Designing a nanobody against a Sel1 repeat protein

How can one binder cover greasy side chains while also satisfying the charged and polar groups beside them? That is the problem posed by this largely helical site on a Sel1 repeat family protein from Morganellaceae, where leucine, valine and tyrosine mingle with acids and lysines. Burying nonpolar surface is favorable, but burying a polar group without a partner is costly.

Target sequence: MKKLILSGLFSPVILFMFLTQPVRAANLEEMAQQGDADAMIVLSYKYLSEETSNGTEKAKYWLGKATDLGDTDAQGVLGTLYYTEKNYSAAEPLLTSACNHNNQPACKLLSGLQQQKKTQ

Starting nanobody (VHH): EVQLVESGGGVVQPGGSLRLSCAASGFIFSNTLMSWVRQAPGKGPEWVSSIVERYGLTMYADSVKGRFTISRDNSKNTLYLQMNSLRPEDTALYYCAKDNKEDDTFERSSQGTLVTVSS

Predicted complex (target, then binder):
């Protein structure tokens, strides 16, 4: 099995992609610190997949940064996290904004959120 | 041992469709961040899409949004990429990649599957 590690001075898309013999650790955090919203979202997914005690907090941090940059996918993901925590007051504005920008998964969750408010 | 085996590539005309598959073994597939990456001739690698089973989260590069769909079947340990409305610029060698939870790397196979879009 081959392990692929890339690092570089290139765009975040290139850095995310691996060749057969890279030498350095992946630079998702470095790319996110440089303002790459896609890197922020991928990094948040990595933290969520690890299911560590602070993984969700780390994911929310980076999704929040991407949201501040105007990324509507990040708004939808962050809204989803708050929705699953039943924090509907935090989820609703994020899901509404993402839905208004044609994020259909956010629109579906927004509908479910509004139904939850009726049944409380 | 981690194994990732891509299939489903081929030659198609512009506007056509292909479905890529990635058979995975040697790790817990259901809880792993999985991605598709591609490399066009003479170019560096390009991330295409990622999926995390938790929360049903997917993400796509802007160049493929609305045309490509990533999915997974945990019962078959298989990752998919449905590619519709293919364009010549989608011509590339496609790889699936697995997040390596022990460091900041992704693991992929050495082979990939070739997609050629030409008239």

Every structure and binding effect here is computed rather than measured. Residues are numbered sequentially along each chain, not by an antibody scheme. Each step mutates the best design so far, called the reference, and is compared with it.

Q: What does R108→T do to the starting nanobody?

A: It ranks better and becomes the reference. The starting design cannot be placed reliably on the target, whereas this variant can, with T108 grazing target P22. So light a contact explains little, and shedding a long, charged side chain may matter more.

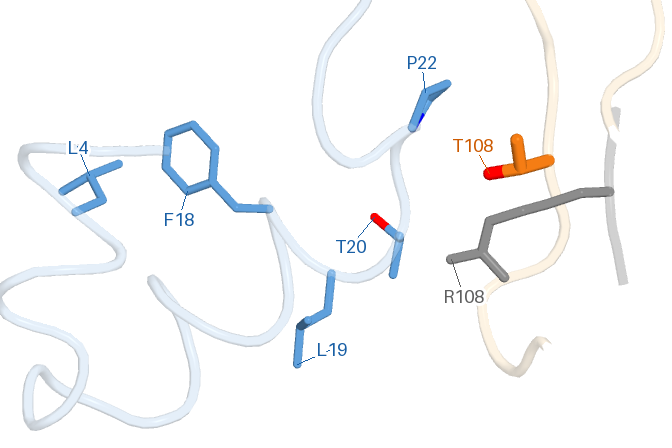
R108→T near target F18, L19, T20 and P22, with the old side chain gray, the new one orange and target residues blue. These views use one predicted model apiece and draw its polar contacts as dashes; the description keeps to bonds found in a majority of the models.

Q: How does K101→Y fare?

A: It scores below the reference. K101 brushes target K46, S49 and E50, and with tyrosine there is no dependable binding pose. A flexible amine may suit this polar patch better than a bulky ring.

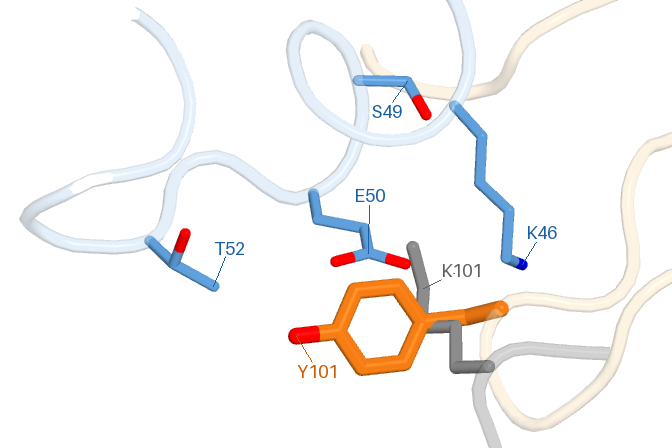
K101→Y beside target K46, S49, E50 and T52.

Q: What happens with Y55→S?

A: The result is a large predicted loss. Y55 rests against target L81 and T84, while the serine variant has no reliable placement. Serine keeps a hydroxyl but lacks the ring, suggesting that the ring is the useful part.

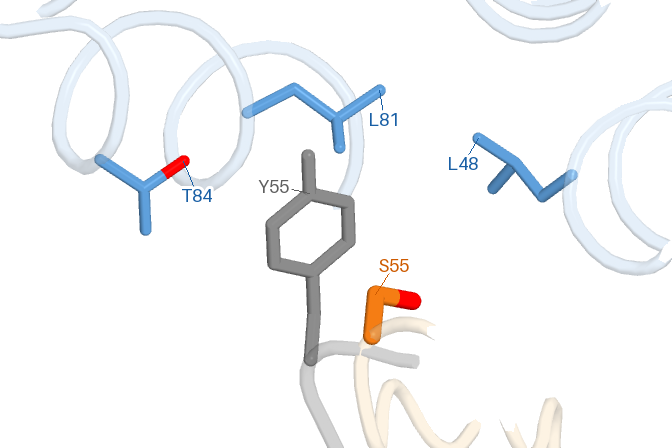
Y55→S with target L48, L81 and T84.

Q: And L33→D?

A: It ranks far worse. L33 lies against target Y45 and K46, and with aspartate the pose becomes uncertain. An acid beside a lysine can look attractive, but lysine also has a long hydrocarbon stem, and this spot probably favors nonpolar contact.

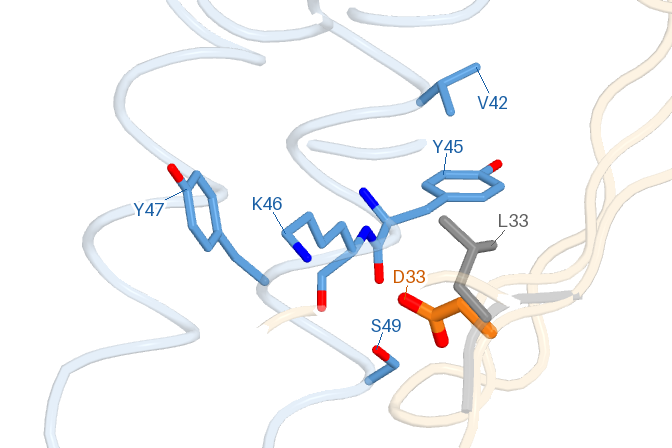
L33→D, laid onto the earlier design's pose, near target V42, Y45 and K46.

Q: What comes of Y55→F?

A: It is predicted to strengthen binding and is carried forward. F55 keeps the contacts with target L81 and T84, the pose shifts, and binder R54 comes to rest on target E51. Together with the serine result, this suggests that the patch rewards a ring and has no need of the hydroxyl.

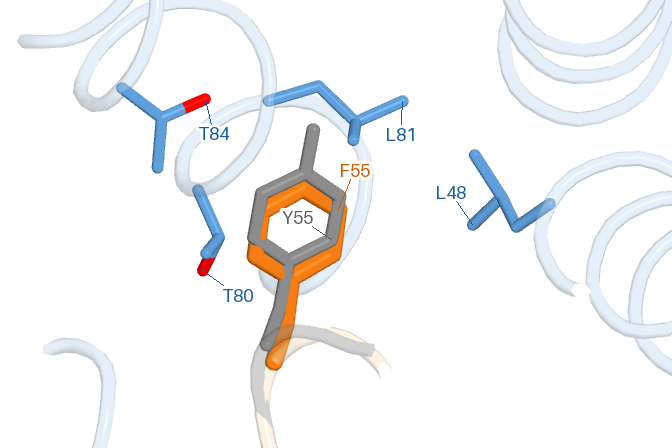
Y55→F with target L48, T80, L81 and T84.

Q: How does L33→I compare?

A: It scores far below the reference. Leucine's fit against target Y45 and K46 gives way to an unreliable pose. Isoleucine is just as greasy but branches closer to the backbone, so shape appears to matter here as well as polarity.

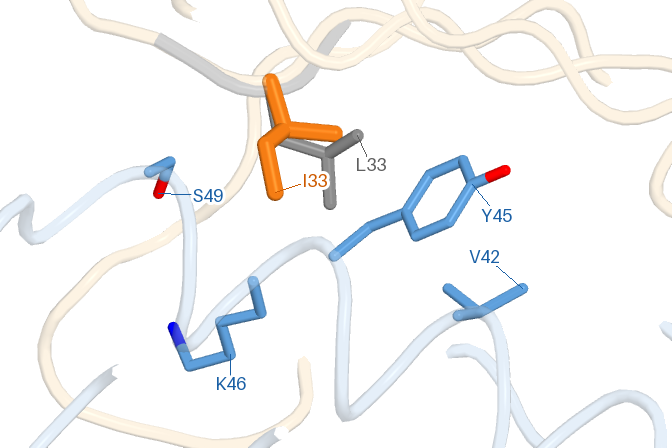
L33→I, laid onto the earlier design's pose, near target Y45, K46 and S49.

Q: What is the combined effect of L57→F/M59→Y/T105→S/F106→W?

A: The set brings a predicted gain, and all four mutations enter the reference. F57 keeps leucine's contacts with target Y45 and V77 and also reaches L48, T80 and L81. Y59 retains methionine's contacts with target D38, I41 and Y45, adding a hydrogen bond to D38 and contact with D73.

S105 lies against target K3, whereas T105 only grazes target L4. W106 keeps target L6 and V42, loses L28, and makes a backbone-to-backbone hydrogen bond with L4. Meanwhile, binder R54 gives up target E51 and a hydrogen bond to the target L48 backbone. Broader aromatic coverage may outweigh those losses, but this step cannot credit any one mutation.

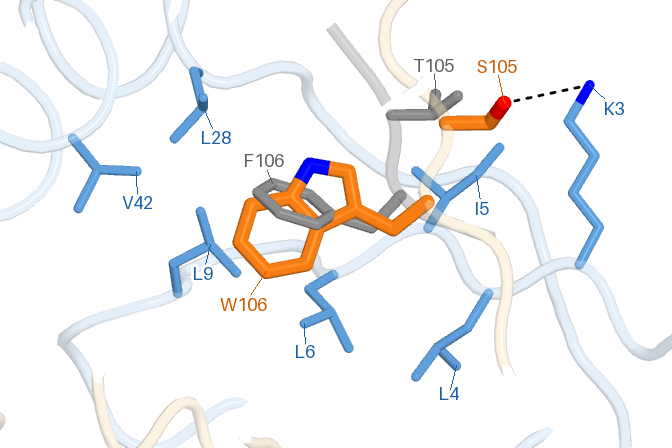
F106→W and T105→S with target K3, L4, L6, L28 and V42.

Q: What does the single reversal Y59→M do?

A: It ranks worse, so Y59 stays. Methionine still meets target D38, I41 and Y45, but the D38 hydrogen bond and D73 contact disappear, and the pose shifts. This isolates a benefit of tyrosine, plausibly its ability to cover nonpolar surface while offering a hydroxyl to an acid.

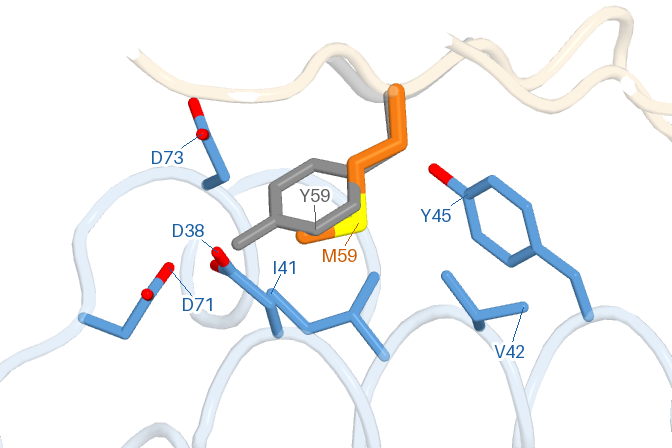
Y59→M among target D38, I41, Y45 and D73.

Q: How about V52→N/F57→L/Y59→M/E107→D?

A: The combination is predicted to weaken binding greatly, and no trustworthy pose emerges. In the reference, V52 sits against target Y45 and S49, F57 and Y59 also meet target Y45, and E107 skims target M1 and K2. Disturbing several partners of the same target tyrosine may be responsible, although the individual effects cannot be separated.

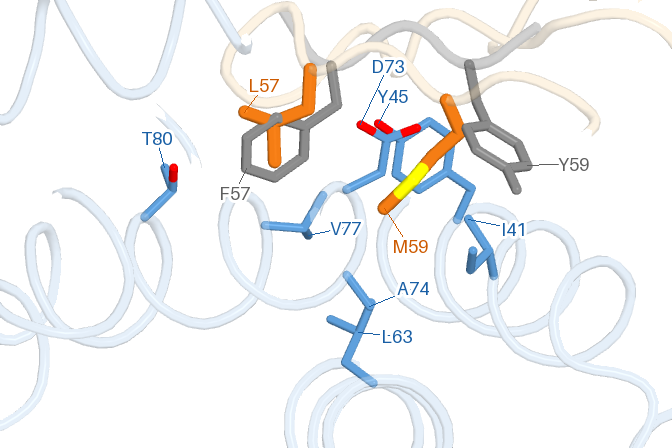
Y59→M and F57→L near target I41, Y45, D73, V77 and T80.

Q: What follows from E53→D?

A: The variant scores above the reference and replaces it. Neither acid makes a lasting contact with the target, so the contacts do not explain the gain. An effect on the binder's own loop is one possibility.

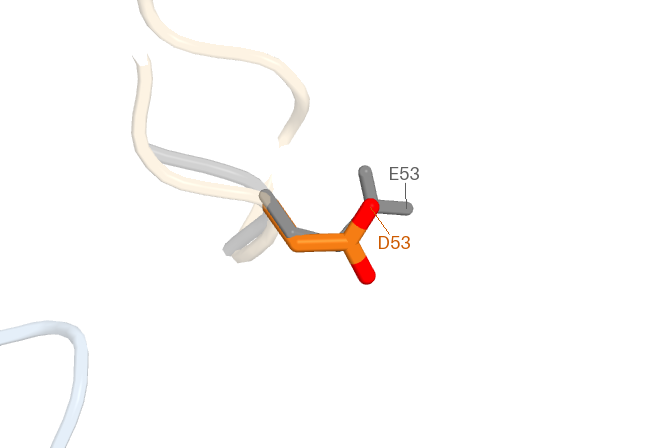
E53→D, with no target residue close enough to be drawn.

Q: Where does E107→P rank?

A: It ranks far worse. E107 only brushes target K2, proline holds no consistent contact, and the pose shifts. The lost touch seems too small to account for this. Proline restricts the backbone and removes its amide hydrogen, which may distort the loop beside binder W106.

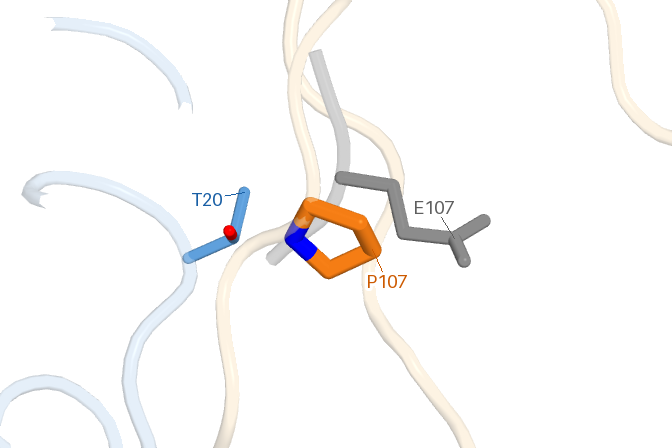
E107→P near target T20, with the old binder laid onto the new pose.

Q: What is the effect of S50→Y?

A: It brings a predicted loss. Both residues contact target V42, but with tyrosine the pose shifts, binder W47 loses target D38 and V42, and binder W106 also loses V42. The larger ring probably crowds its neighbors away from the target.

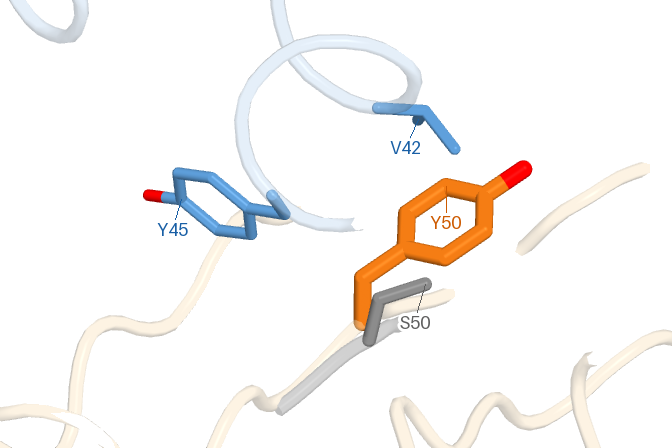
S50→Y beside target V42 and Y45.

Q: How does R54→K/Y59→M/W106→F/T108→R turn out?

A: It scores far below the reference. R54 leans on target L48 and hydrogen-bonds to T56, while lysine only grazes both. M59 again lacks the bond to target D38 and the contact with D73. W106 by now meets target L28 and V42, of which phenylalanine keeps only L28. Position 108 trades a faint touch on target M1 for equally faint ones on Q21 and P22. Several losses probably add up.

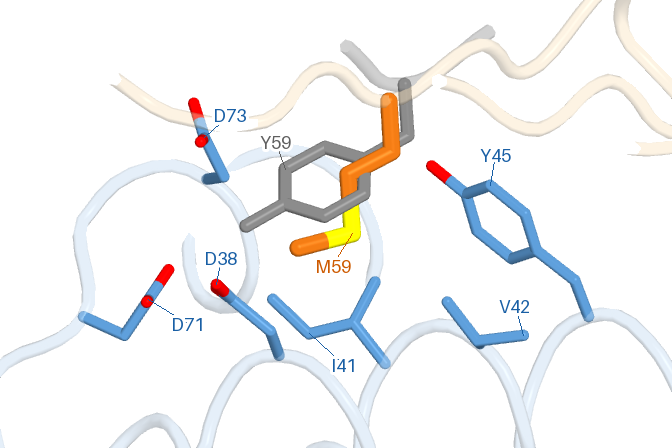
Y59→M with target D38, I41, Y45 and D73.

Q: What happens with L33→T/R54→S/F57→V/W106→M?

A: There is a large predicted loss, and the nanobody adopts a different pose. T33 merely skims target V42 instead of resting on Y45 and K46. S54 and V57 keep no stable contacts, and position 106 moves from target L28 and V42 to light touches on L48 and L81. Shrinking these side chains together likely removes the surfaces that orient the binder.

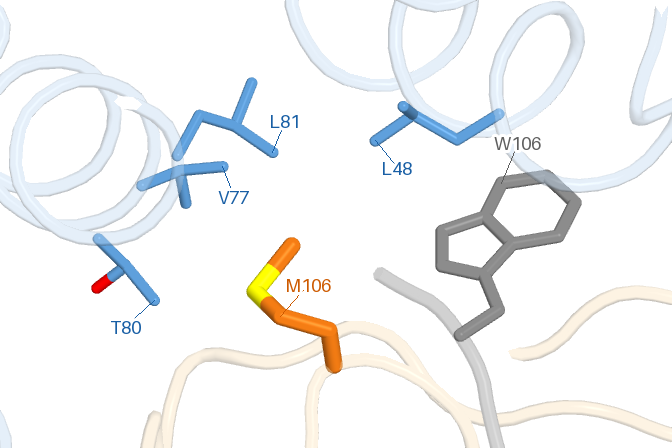
W106→M near target L48, V77, T80 and L81, with the old binder laid onto the new pose.

Q: What does K101→Y do in the present reference?

A: Here it ranks far worse. K101 now hydrogen-bonds to target S49, whereas tyrosine lies against target E50 in a shifted pose. Having that bond to lose may explain why the penalty is larger than before.

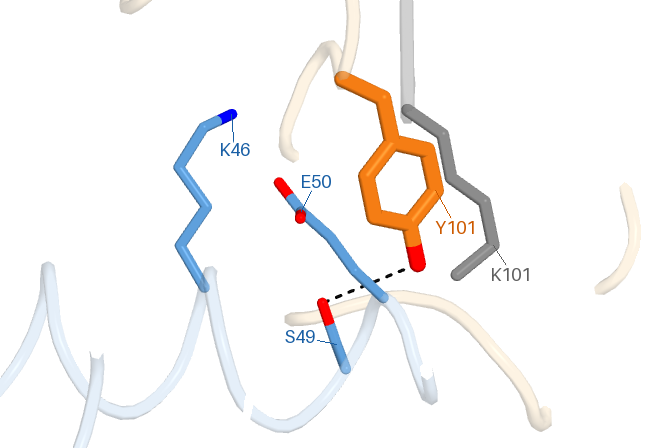
K101→Y with target K46, S49 and E50.

Q: And S50→N?

A: It is predicted to weaken binding sharply. Serine sits against target V42, while asparagine only brushes V42 and Y45. Binder W47 also loses target D38, and binder K101 loses its bond to target S49. Both replacements for serine are larger, suggesting limited room, though size alone does not explain why asparagine costs more than tyrosine.

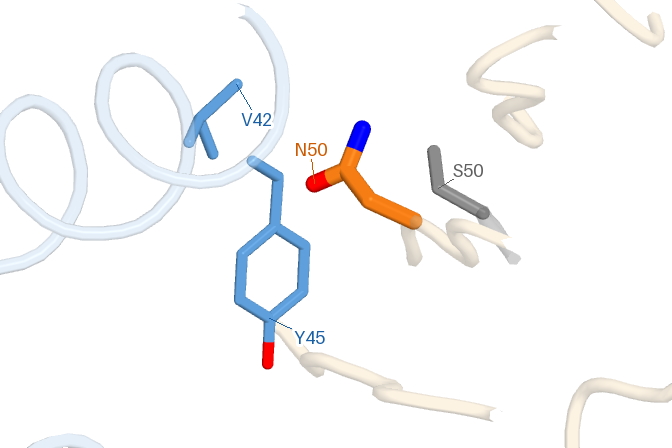
S50→N beside target V42 and Y45.

The best design overall carries E53→D/Y55→F/L57→F/M59→Y/T105→S/F106→W/R108→T. It ranks far better than the start, and its interface is predicted with confidence.

Final sequence: EVQLVESGGGVVQPGGSLRLSCAASGFIFSNTLMSWVRQAPGKGPEWVSSIVDRFGFTYYADSVKGRFTISRDNSKNTLYLQMNSLRPEDTALYYCAKDNKEDDSWETSSQGTLVTVSS

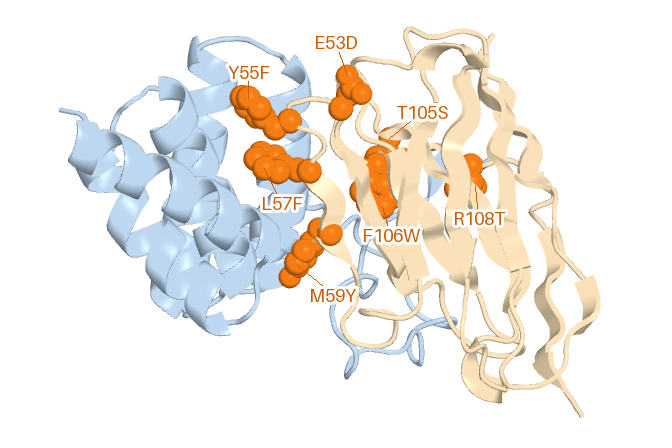
The whole final complex, with the target pale blue, the binder pale orange and side chains that differ from the start as orange spheres.

Q: What does this target want from a binder?

A: The predictions favor close nonpolar contact around target Y45, supplied by binder L33, V52, F57 and Y59. F55 and F57 extend that cover to target L81, while binder W47, S50 and W106 meet target V42. Single mutations support leucine at 33, a small serine at 50, phenylalanine at 55 and tyrosine at 59. F57 and W106 are supported only as members of groups.

Polar partners complete the modelled interface. Binder Y59, R54 and K101 hydrogen-bond to target D38, T56 and S49, respectively, and binder K65 and D99 form salt bridges with target D73 and K46. Backbone hydrogen bonds link binder T58 to target Y45, and binder N100 and D103 to target K46. Binder D53 and T108 are favored despite little or no direct contact.

The predictions argue against aspartate or isoleucine at 33, larger side chains at 50, loss of the ring at 55, tyrosine at 101, proline at 107, and trimming several interface side chains at once.